Client: The target is a STAS/SEC14 domain-containing protein from Microscilla.

Target sequence: METLRSTPFIITYLDAVNKLLVDVWQEGSQGMNPENFKTTLTQWKQLVIENAVTAALIDARQMKFMIDPDLQEWSGVHVAAPAAEAGLRKMATLLPTSIFEKVSVQQTINEHPDRVQLKRQYFDSENEAKQWLLG

Starting minibinder: MEPKEIIKVLKELVDKMIKAVFEGNKEAIKETLKEAEEFYEKIKDSKDPEIVKLRAMLEIIIATLDWFRKGRNAIESMIIIAQNVYSLN

Backbone model:
Amino acid sequence: METLRSTPFIITYLDAVNKLLVDVWQEGSQGMNPENFKTTLTQWKQLVIENAVTAALIDARQMKFMIDPDLQEWSGVHVAAPAAEAGLRKMATLLPTSIFEKVSVQQTINEHPDRVQLKRQYFDSENEAKQWLLG
Amino acid sequence: MEPKEIIKVLKELVDKMIKAVFEGNKEAIKETLKEAEEFYEKIKDSKDPEIVKLRAMLEIIIATLDWFRKGRNAIESMIIIAQNVYSLN
Repeated sequence: METLRSTPFIITYLDAVNKLLVDVWQEGSQGMNPENFKTTLTQWKQLVIENAVTAALIDARQMKFMIDPDLQEWSGVHVAAPAAEAGLRKMATLLPTSIFEKVSVQQTINEHPDRVQLKRQYFDSENEAKQWLLG
Repeated sequence: MEPKEIIKVLKELVDKMIKAVFEGNKEAIKETLKEAEEFYEKIKDSKDPEIVKLRAMLEIIIATLDWFRKGRNAIESMIIIAQNVYSLN
């Protein structure tokens, strides 16, 4: 995989053969604010578009920046939706096992049958996430 | 109030939020929001830097509960909140 960006907040890798973008959130994300979070995600969106990415793996296990719901909505509208329009189809997020266990049951129960073409799923195993992304 | 006591309350609020949201229990969401707001009043005037940081986390918890109370989707925020709060010591 090629490293496309490396900052104190996040490291981004590209697997060009599989059209897979891999992001690893860093403990340095504790120093983020809403402004540089938005910039970071805007750059992510551009990397998805420029590299024709169809699958994204987000390793959030070391993410230390809390996202309020206004920022969540902003990212959906300005980042996820344009990425999906450009060809992104699957997005997997890696969580610590303790957090994954709280959400995995509810994913099955509370799945949103929205008309959004981008599919999202949570995992606590990188191998299982990659199998889902590329299968 | 000691930071460790605040951390315990934050973890309890997050537990209640996650359960209420995934069960679709609108009354539990409202009750948890009220608990969070009442707890905020207890620590709102503190100038202790450690408590200031924990209060900022509580502000995000309150905003997220209020979003769910209004029937809006804040699940991604809730998941990241949980990760940050459960890692506190």

Consultant: All structures and binding changes here come from computational prediction, not measurement.

Client: What happens with p.Trp67Glu, p.Asn73Gln, p.Ala74Thr and p.Glu76Trp in the binder?

Consultant: The design ranks far worse. Binder Trp67, in helix 3, spans the target's Pro69, Asp70 and Glu73; glutamate reaches only Pro69 and brings negative charge near an acidic patch. Binder Trp76 finds hydrophobic contacts but gives up the salt bridge to target Arg120. Either change could contribute.

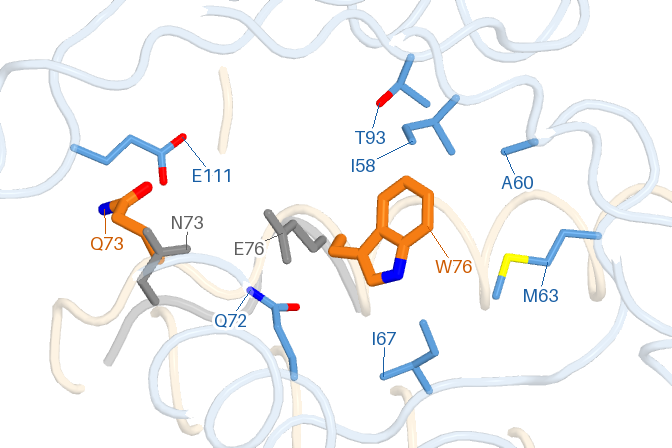
Binder edits p.Glu76Trp and p.Asn73Gln near target Met63, Ile67 and Gln72, with old side chains gray, new ones orange and target residues blue. These views use one predicted model apiece and draw its polar contacts as dashes; some don't hold up in repeat predictions, and the text doesn't count them.

Client: And p.Met57Asp, p.Ser77Leu and p.Ile79Phe?

Consultant: This is a predicted loss. Aspartate at 57 drops the contact with target Met66, a poor partner for a charge. Leucine at 77 cannot make serine's side-chain hydrogen bonds, and phenylalanine at 79 extending to target Ile99 apparently does not compensate.

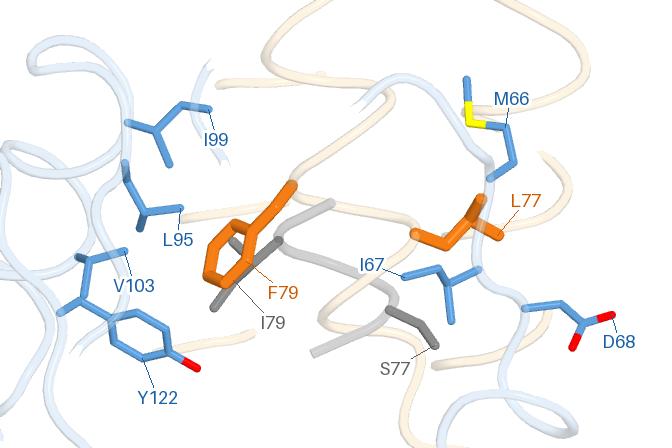
Edits p.Ile79Phe and p.Ser77Leu beside target Met66, Ile67, Ile99 and Val103.

Client: What about p.Ile60Phe, p.Asn84Asp and p.Tyr86Lys?

Consultant: It ranks far worse, and the binder cannot be placed reliably, so the new contacts are unknown. Originally, binder Ile60 and Asn84 both touch target Met66, while binder Tyr86 lies against target Ile99 and Lys102. Lysine at 86 might repel Lys102.

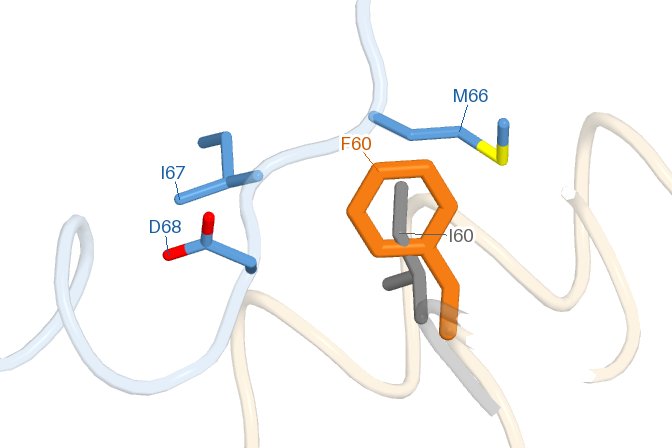
Edit p.Ile60Phe with target Met66, Ile67 and Asp68.

Client: How do p.Ser77Asn, p.Ile81Tyr and p.Asn84His fare?

Consultant: The binder is predicted to bind much more weakly. Asparagine at 77 keeps serine's hydrogen bond to target Ile67 but loses those to Asp68 and Gln72. Both new rings still meet target Met66, though histidine leaves Lys64. Larger residues along helix 4 may unsettle the fit.

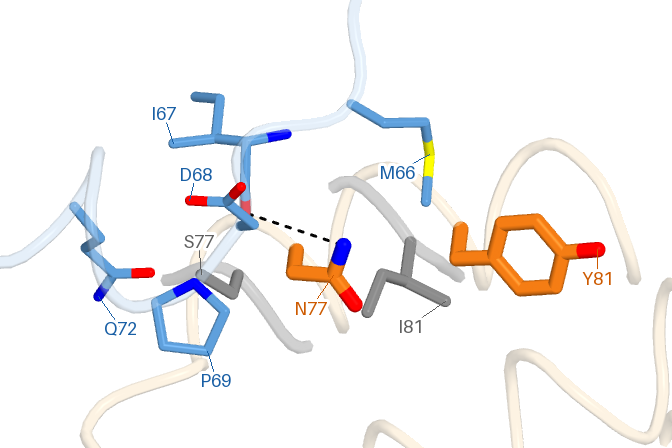
Edits p.Ser77Asn and p.Ile81Tyr along target Met66 to Pro69 and Gln72.

Client: What do p.Thr64Ser, p.Ile75Phe and p.Ile79Val do?

Consultant: They give a predicted gain, and this design becomes the parent sequence. Isoleucine at 75 only grazes target Gln72, whereas phenylalanine reaches His112. The smaller valine at 79 retains target Leu95, Val103 and Tyr122, and binder Ile80 picks up target Met66. Position 64 stays peripheral. Helix 4 may sit better, but no single edit can be credited.

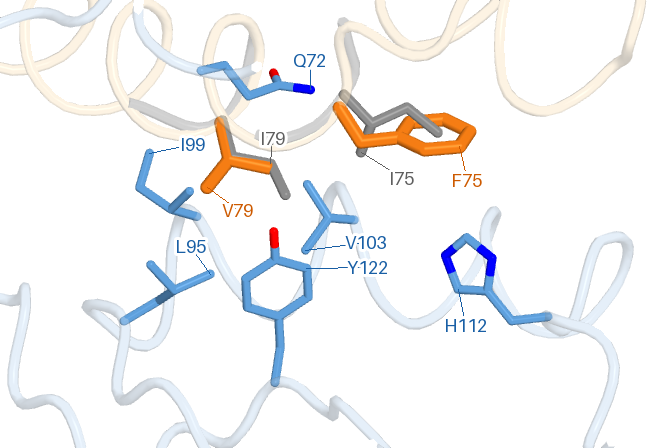
Edits p.Ile79Val and p.Ile75Phe among target Leu95, Val103, His112 and Tyr122.

Client: And p.Phe22Leu, p.Ala63Ser, p.Ala82Thr and p.Asn84Gln on that parent sequence?

Consultant: The design is predicted to bind more tightly and is the new parent sequence. Glutamine at 84, longer than asparagine, adds a hydrogen bond to the target's Met63 backbone, and binder Gln83 gains one to target Arg61's backbone. These may outweigh the shrinking at 22, where leucine holds target Val103 but leaves Gln106, Gln107 and Asn110. Contacts at 63 and 82 hardly change.

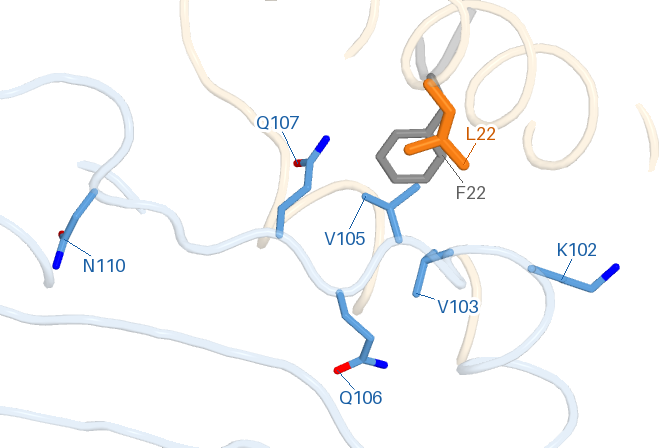
Edit p.Phe22Leu near target Val103, Gln106, Gln107 and Asn110.

Client: What about p.Met57Ile, p.Trp67Thr, p.Ala74Gln and p.Thr82Leu?

Consultant: The predicted loss is large. Threonine at 67 keeps target Pro69 but not Asp70 or Glu73, suggesting that tryptophan's broad ring matters. Isoleucine at 57 preserves the target Met66 contact, and the additions at 74 and 82, with target Gln72, Ile99 and Lys102, bring no rescue.

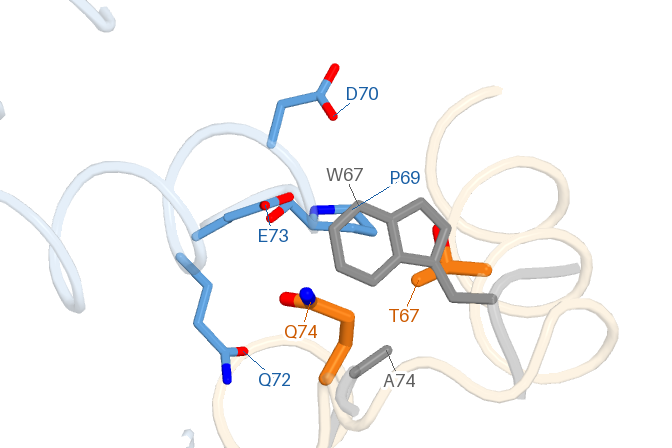
Edits p.Ala74Gln and p.Trp67Thr facing target Pro69, Asp70, Gln72 and Glu73.

Client: How about p.Trp67Asn, p.Glu76Tyr and p.Ser77Val?

Consultant: That ranks far worse than the parent sequence. Position 67 again retains only target Pro69. Tyrosine at 76 exchanges the salt bridge with target Arg120 for contact with Ile67 and Tyr122. Valine at 77 lacks the hydroxyl that bonds to the target's Ile67 backbone. Nonpolar contact seems a poor substitute here.

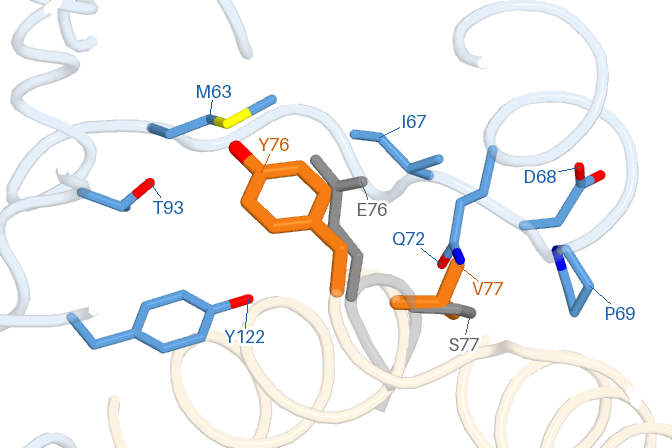
Edits p.Glu76Tyr and p.Ser77Val near target Ile67, Gln72 and Tyr122.

Client: And p.Ser64His, p.Ala74Lys, p.Ile80Leu and p.Tyr86His?

Consultant: Much weaker binding is predicted, even though lysine at 74 forms a salt bridge with target Glu73. Histidine at 64 adds contact, and leucine at 80 keeps target Met63 and Ile67. However, histidine at 86 loses target Ile99 and the hydrogen bond to Lys102, and binder Ser77 loses its bond to target Ile67. Those losses may dominate.

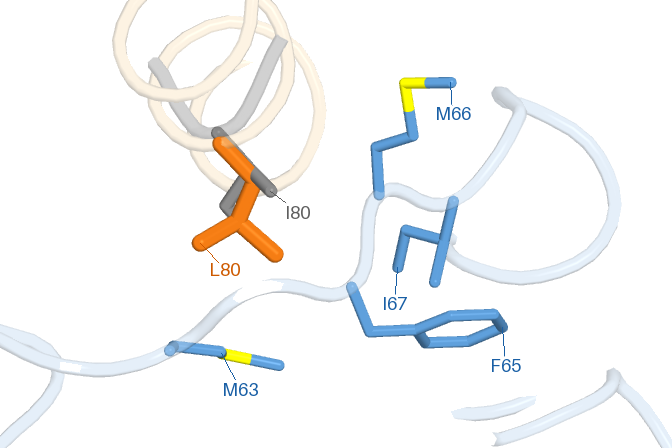
Edit p.Ile80Leu beside target Met63, Phe65, Met66 and Ile67.

Client: What comes of p.Ser63Ala, p.Phe75Met, p.Glu76Pro and p.Val79Tyr?

Consultant: The design ranks far worse. Proline at 76 removes the salt bridge to target Arg120 and the backbone hydrogen bond to Gln72. Position 75 leaves target Tyr122, its partner in the parent sequence. Tyrosine at 79 hydrogen-bonds to target Gln107, but binder Ile80 loses target Met63 and Ile67, suggesting that helix 4 shifts.

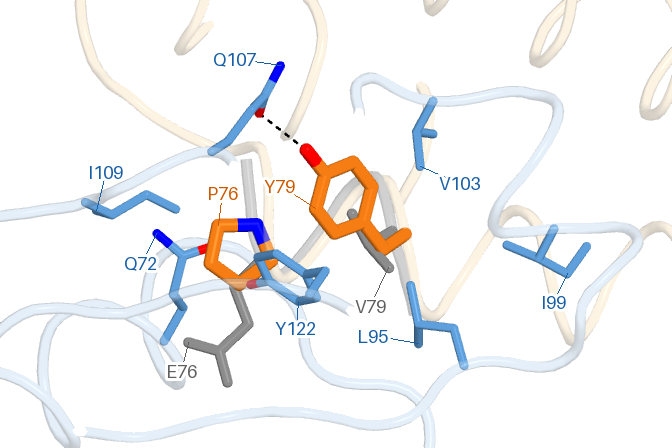
Edits p.Val79Tyr and p.Glu76Pro with target Gln72, Val103, Gln107 and Ile109.

Client: What about p.Met57Ser, p.Ser63Tyr and p.Gln83Leu?

Consultant: It ranks about the same, so the parent sequence stays. Serine at 57 only skims target Met66, and leucine at 83 forfeits hydrogen bonds to the target's Ala60 and Arg61 backbone. Tyrosine at 63 takes over target Asp70 from binder Trp67 and hydrogen-bonds to it. The effects may cancel, or each may be small.

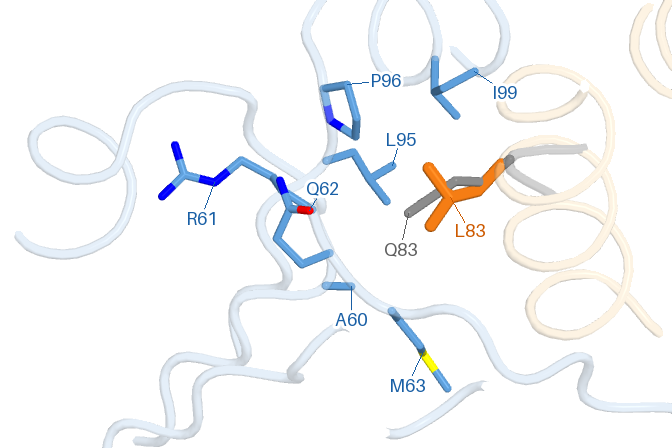
Edit p.Gln83Leu near target Ala60, Arg61, Pro96 and Ile99.

Client: How do p.Trp67Ile, p.Glu76Leu, p.Gln84Glu and p.Tyr86His do?

Consultant: They produce a large predicted loss, with no dependable binding arrangement to inspect. They remove the ring over target Pro69, the charge paired with Arg120, the amide bonded to Met63 and the hydroxyl near Lys102. Their separate costs are unknown.

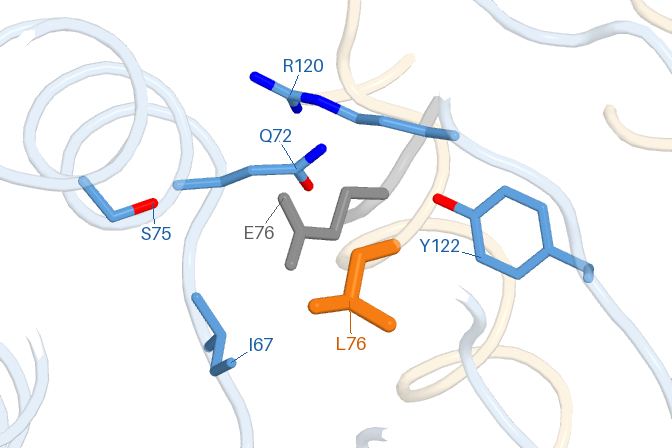
Edit p.Glu76Leu with target Gln72, Arg120 and Tyr122.

Client: And p.Ile60Ala, p.Phe75Ile, p.Ile81Val and p.Gln84Lys?

Consultant: This binder is predicted to bind far more weakly. The smaller side chains at 60 and 81 scarcely reach target Met66, and isoleucine at 75 only brushes Tyr122, so reduced hydrophobic cover is a plausible cause. Lysine at 84 moves the hydrogen bond from the target's Met63 backbone to that of Lys64.

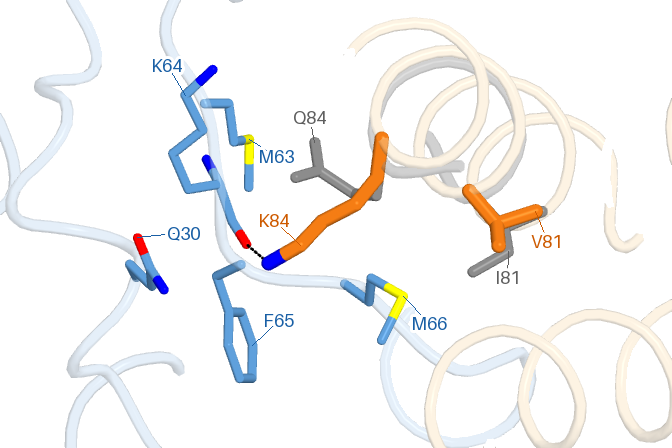
Edits p.Gln84Lys and p.Ile81Val beside target Met63, Lys64 and Met66.

Client: What happens with p.Asp15Gln, p.Ser77Val and p.Ile80Trp?

Consultant: It ranks far worse. Neutral glutamine at 15, in helix 1, loses the salt bridge to target Lys102, and valine at 77 again lacks serine's hydroxyl. Tryptophan at 80 reaches target Ala60, but binder Ile81 loses target Met66, perhaps because the bulky ring displaces helix 4.

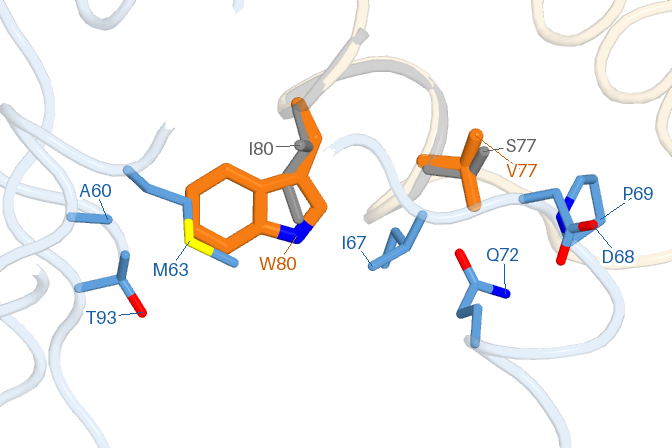
Edits p.Ser77Val and p.Ile80Trp near target Ala60, Met63, Ile67 and Gln72.

Client: How about p.Asp15Tyr, p.Ile60Val and p.Phe75Thr?

Consultant: Weaker binding is predicted. Valine at 60 keeps target Met66 and Asp68, so the likelier causes lie elsewhere. Tyrosine at 15 cannot replace the charge pairing with target Lys102, and threonine at 75 trades contact with target Tyr122 for a backbone hydrogen bond to Gln72.

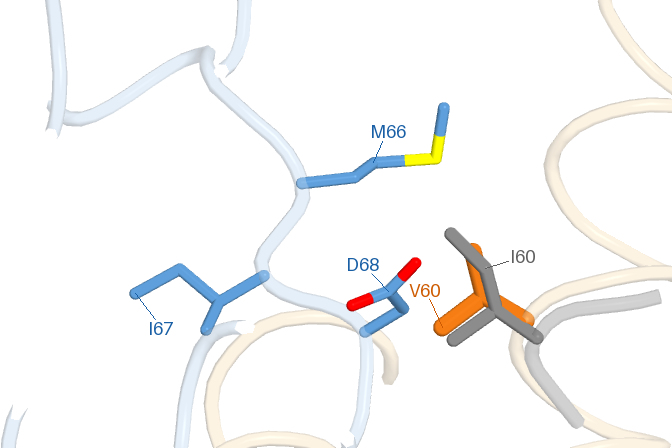
Edit p.Ile60Val against target Met66, Ile67 and Asp68.

Client: And p.Ile18Tyr, p.Leu22Ile, p.Val79Ile and p.Ile81Met?

Consultant: The design ranks worse. Position 18 moves from target Lys102 to Val103, position 22 lets go of Val103, and binder Tyr86 loses target Ile99. Helix 1 may fit less well. Positions 79 and 81 keep their partners, so their contacts do not explain the result.

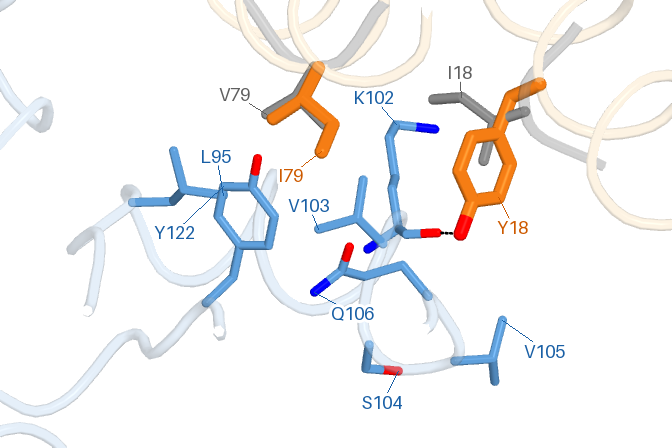
Edits p.Val79Ile and p.Ile18Tyr among target Leu95, Lys102, Val103 and Tyr122.

Client: Which design is best overall?

Consultant: The parent sequence carrying p.Phe22Leu, p.Ala63Ser, p.Thr64Ser, p.Ile75Phe, p.Ile79Val, p.Ala82Thr and p.Asn84Gln. It ranks far better than the start, and its interface is predicted with confidence.

Its sequence: MEPKEIIKVLKELVDKMIKAVLEGNKEAIKETLKEAEEFYEKIKDSKDPEIVKLRAMLEIIISSLDWFRKGRNAFESMVIITQQVYSLN

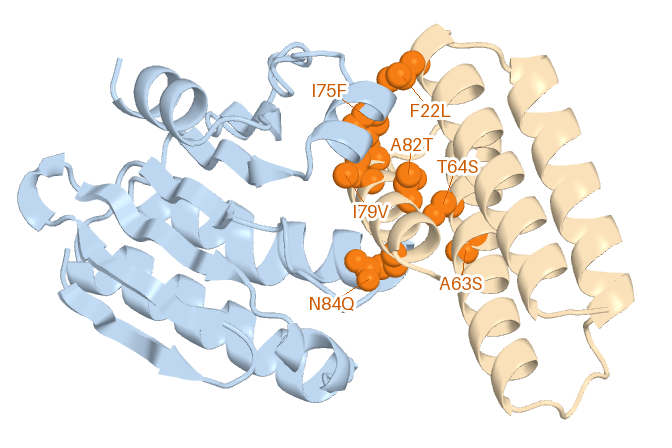
The whole final complex, target pale blue and binder pale orange, with side chains that differ from the start as orange spheres.

Client: What does this target want from a binder?

Consultant: The predictions favor a close-fitting helix 4, supported by helices 1 and 3, although every design combines edits and individual preferences are inferred.

They favor hydrophobic cover, with binder Ile60 and Ile81 on target Met66, and binder Ile80 on target Met63 and Ile67. Binder Val79 suits the target's Leu95, Val103 and Tyr122 patch. Aromatic rings are favored at 67 over target Pro69, at 75 beside Tyr122, and at 86 against Ile99 and Lys102.

On the polar side, they favor acids at 15 and 76, pairing with target Lys102 and Arg120, and a small serine at 77 and glutamine at 84, bonding to the target's backbone. Positions 57, 63 and 83 look more negotiable, at least together.

The predictions argue against shrinking binder Trp67 or Tyr86, removing either acid, enlarging position 77 or stripping cover from target Met66. New contacts that come at those costs do not yield a predicted gain.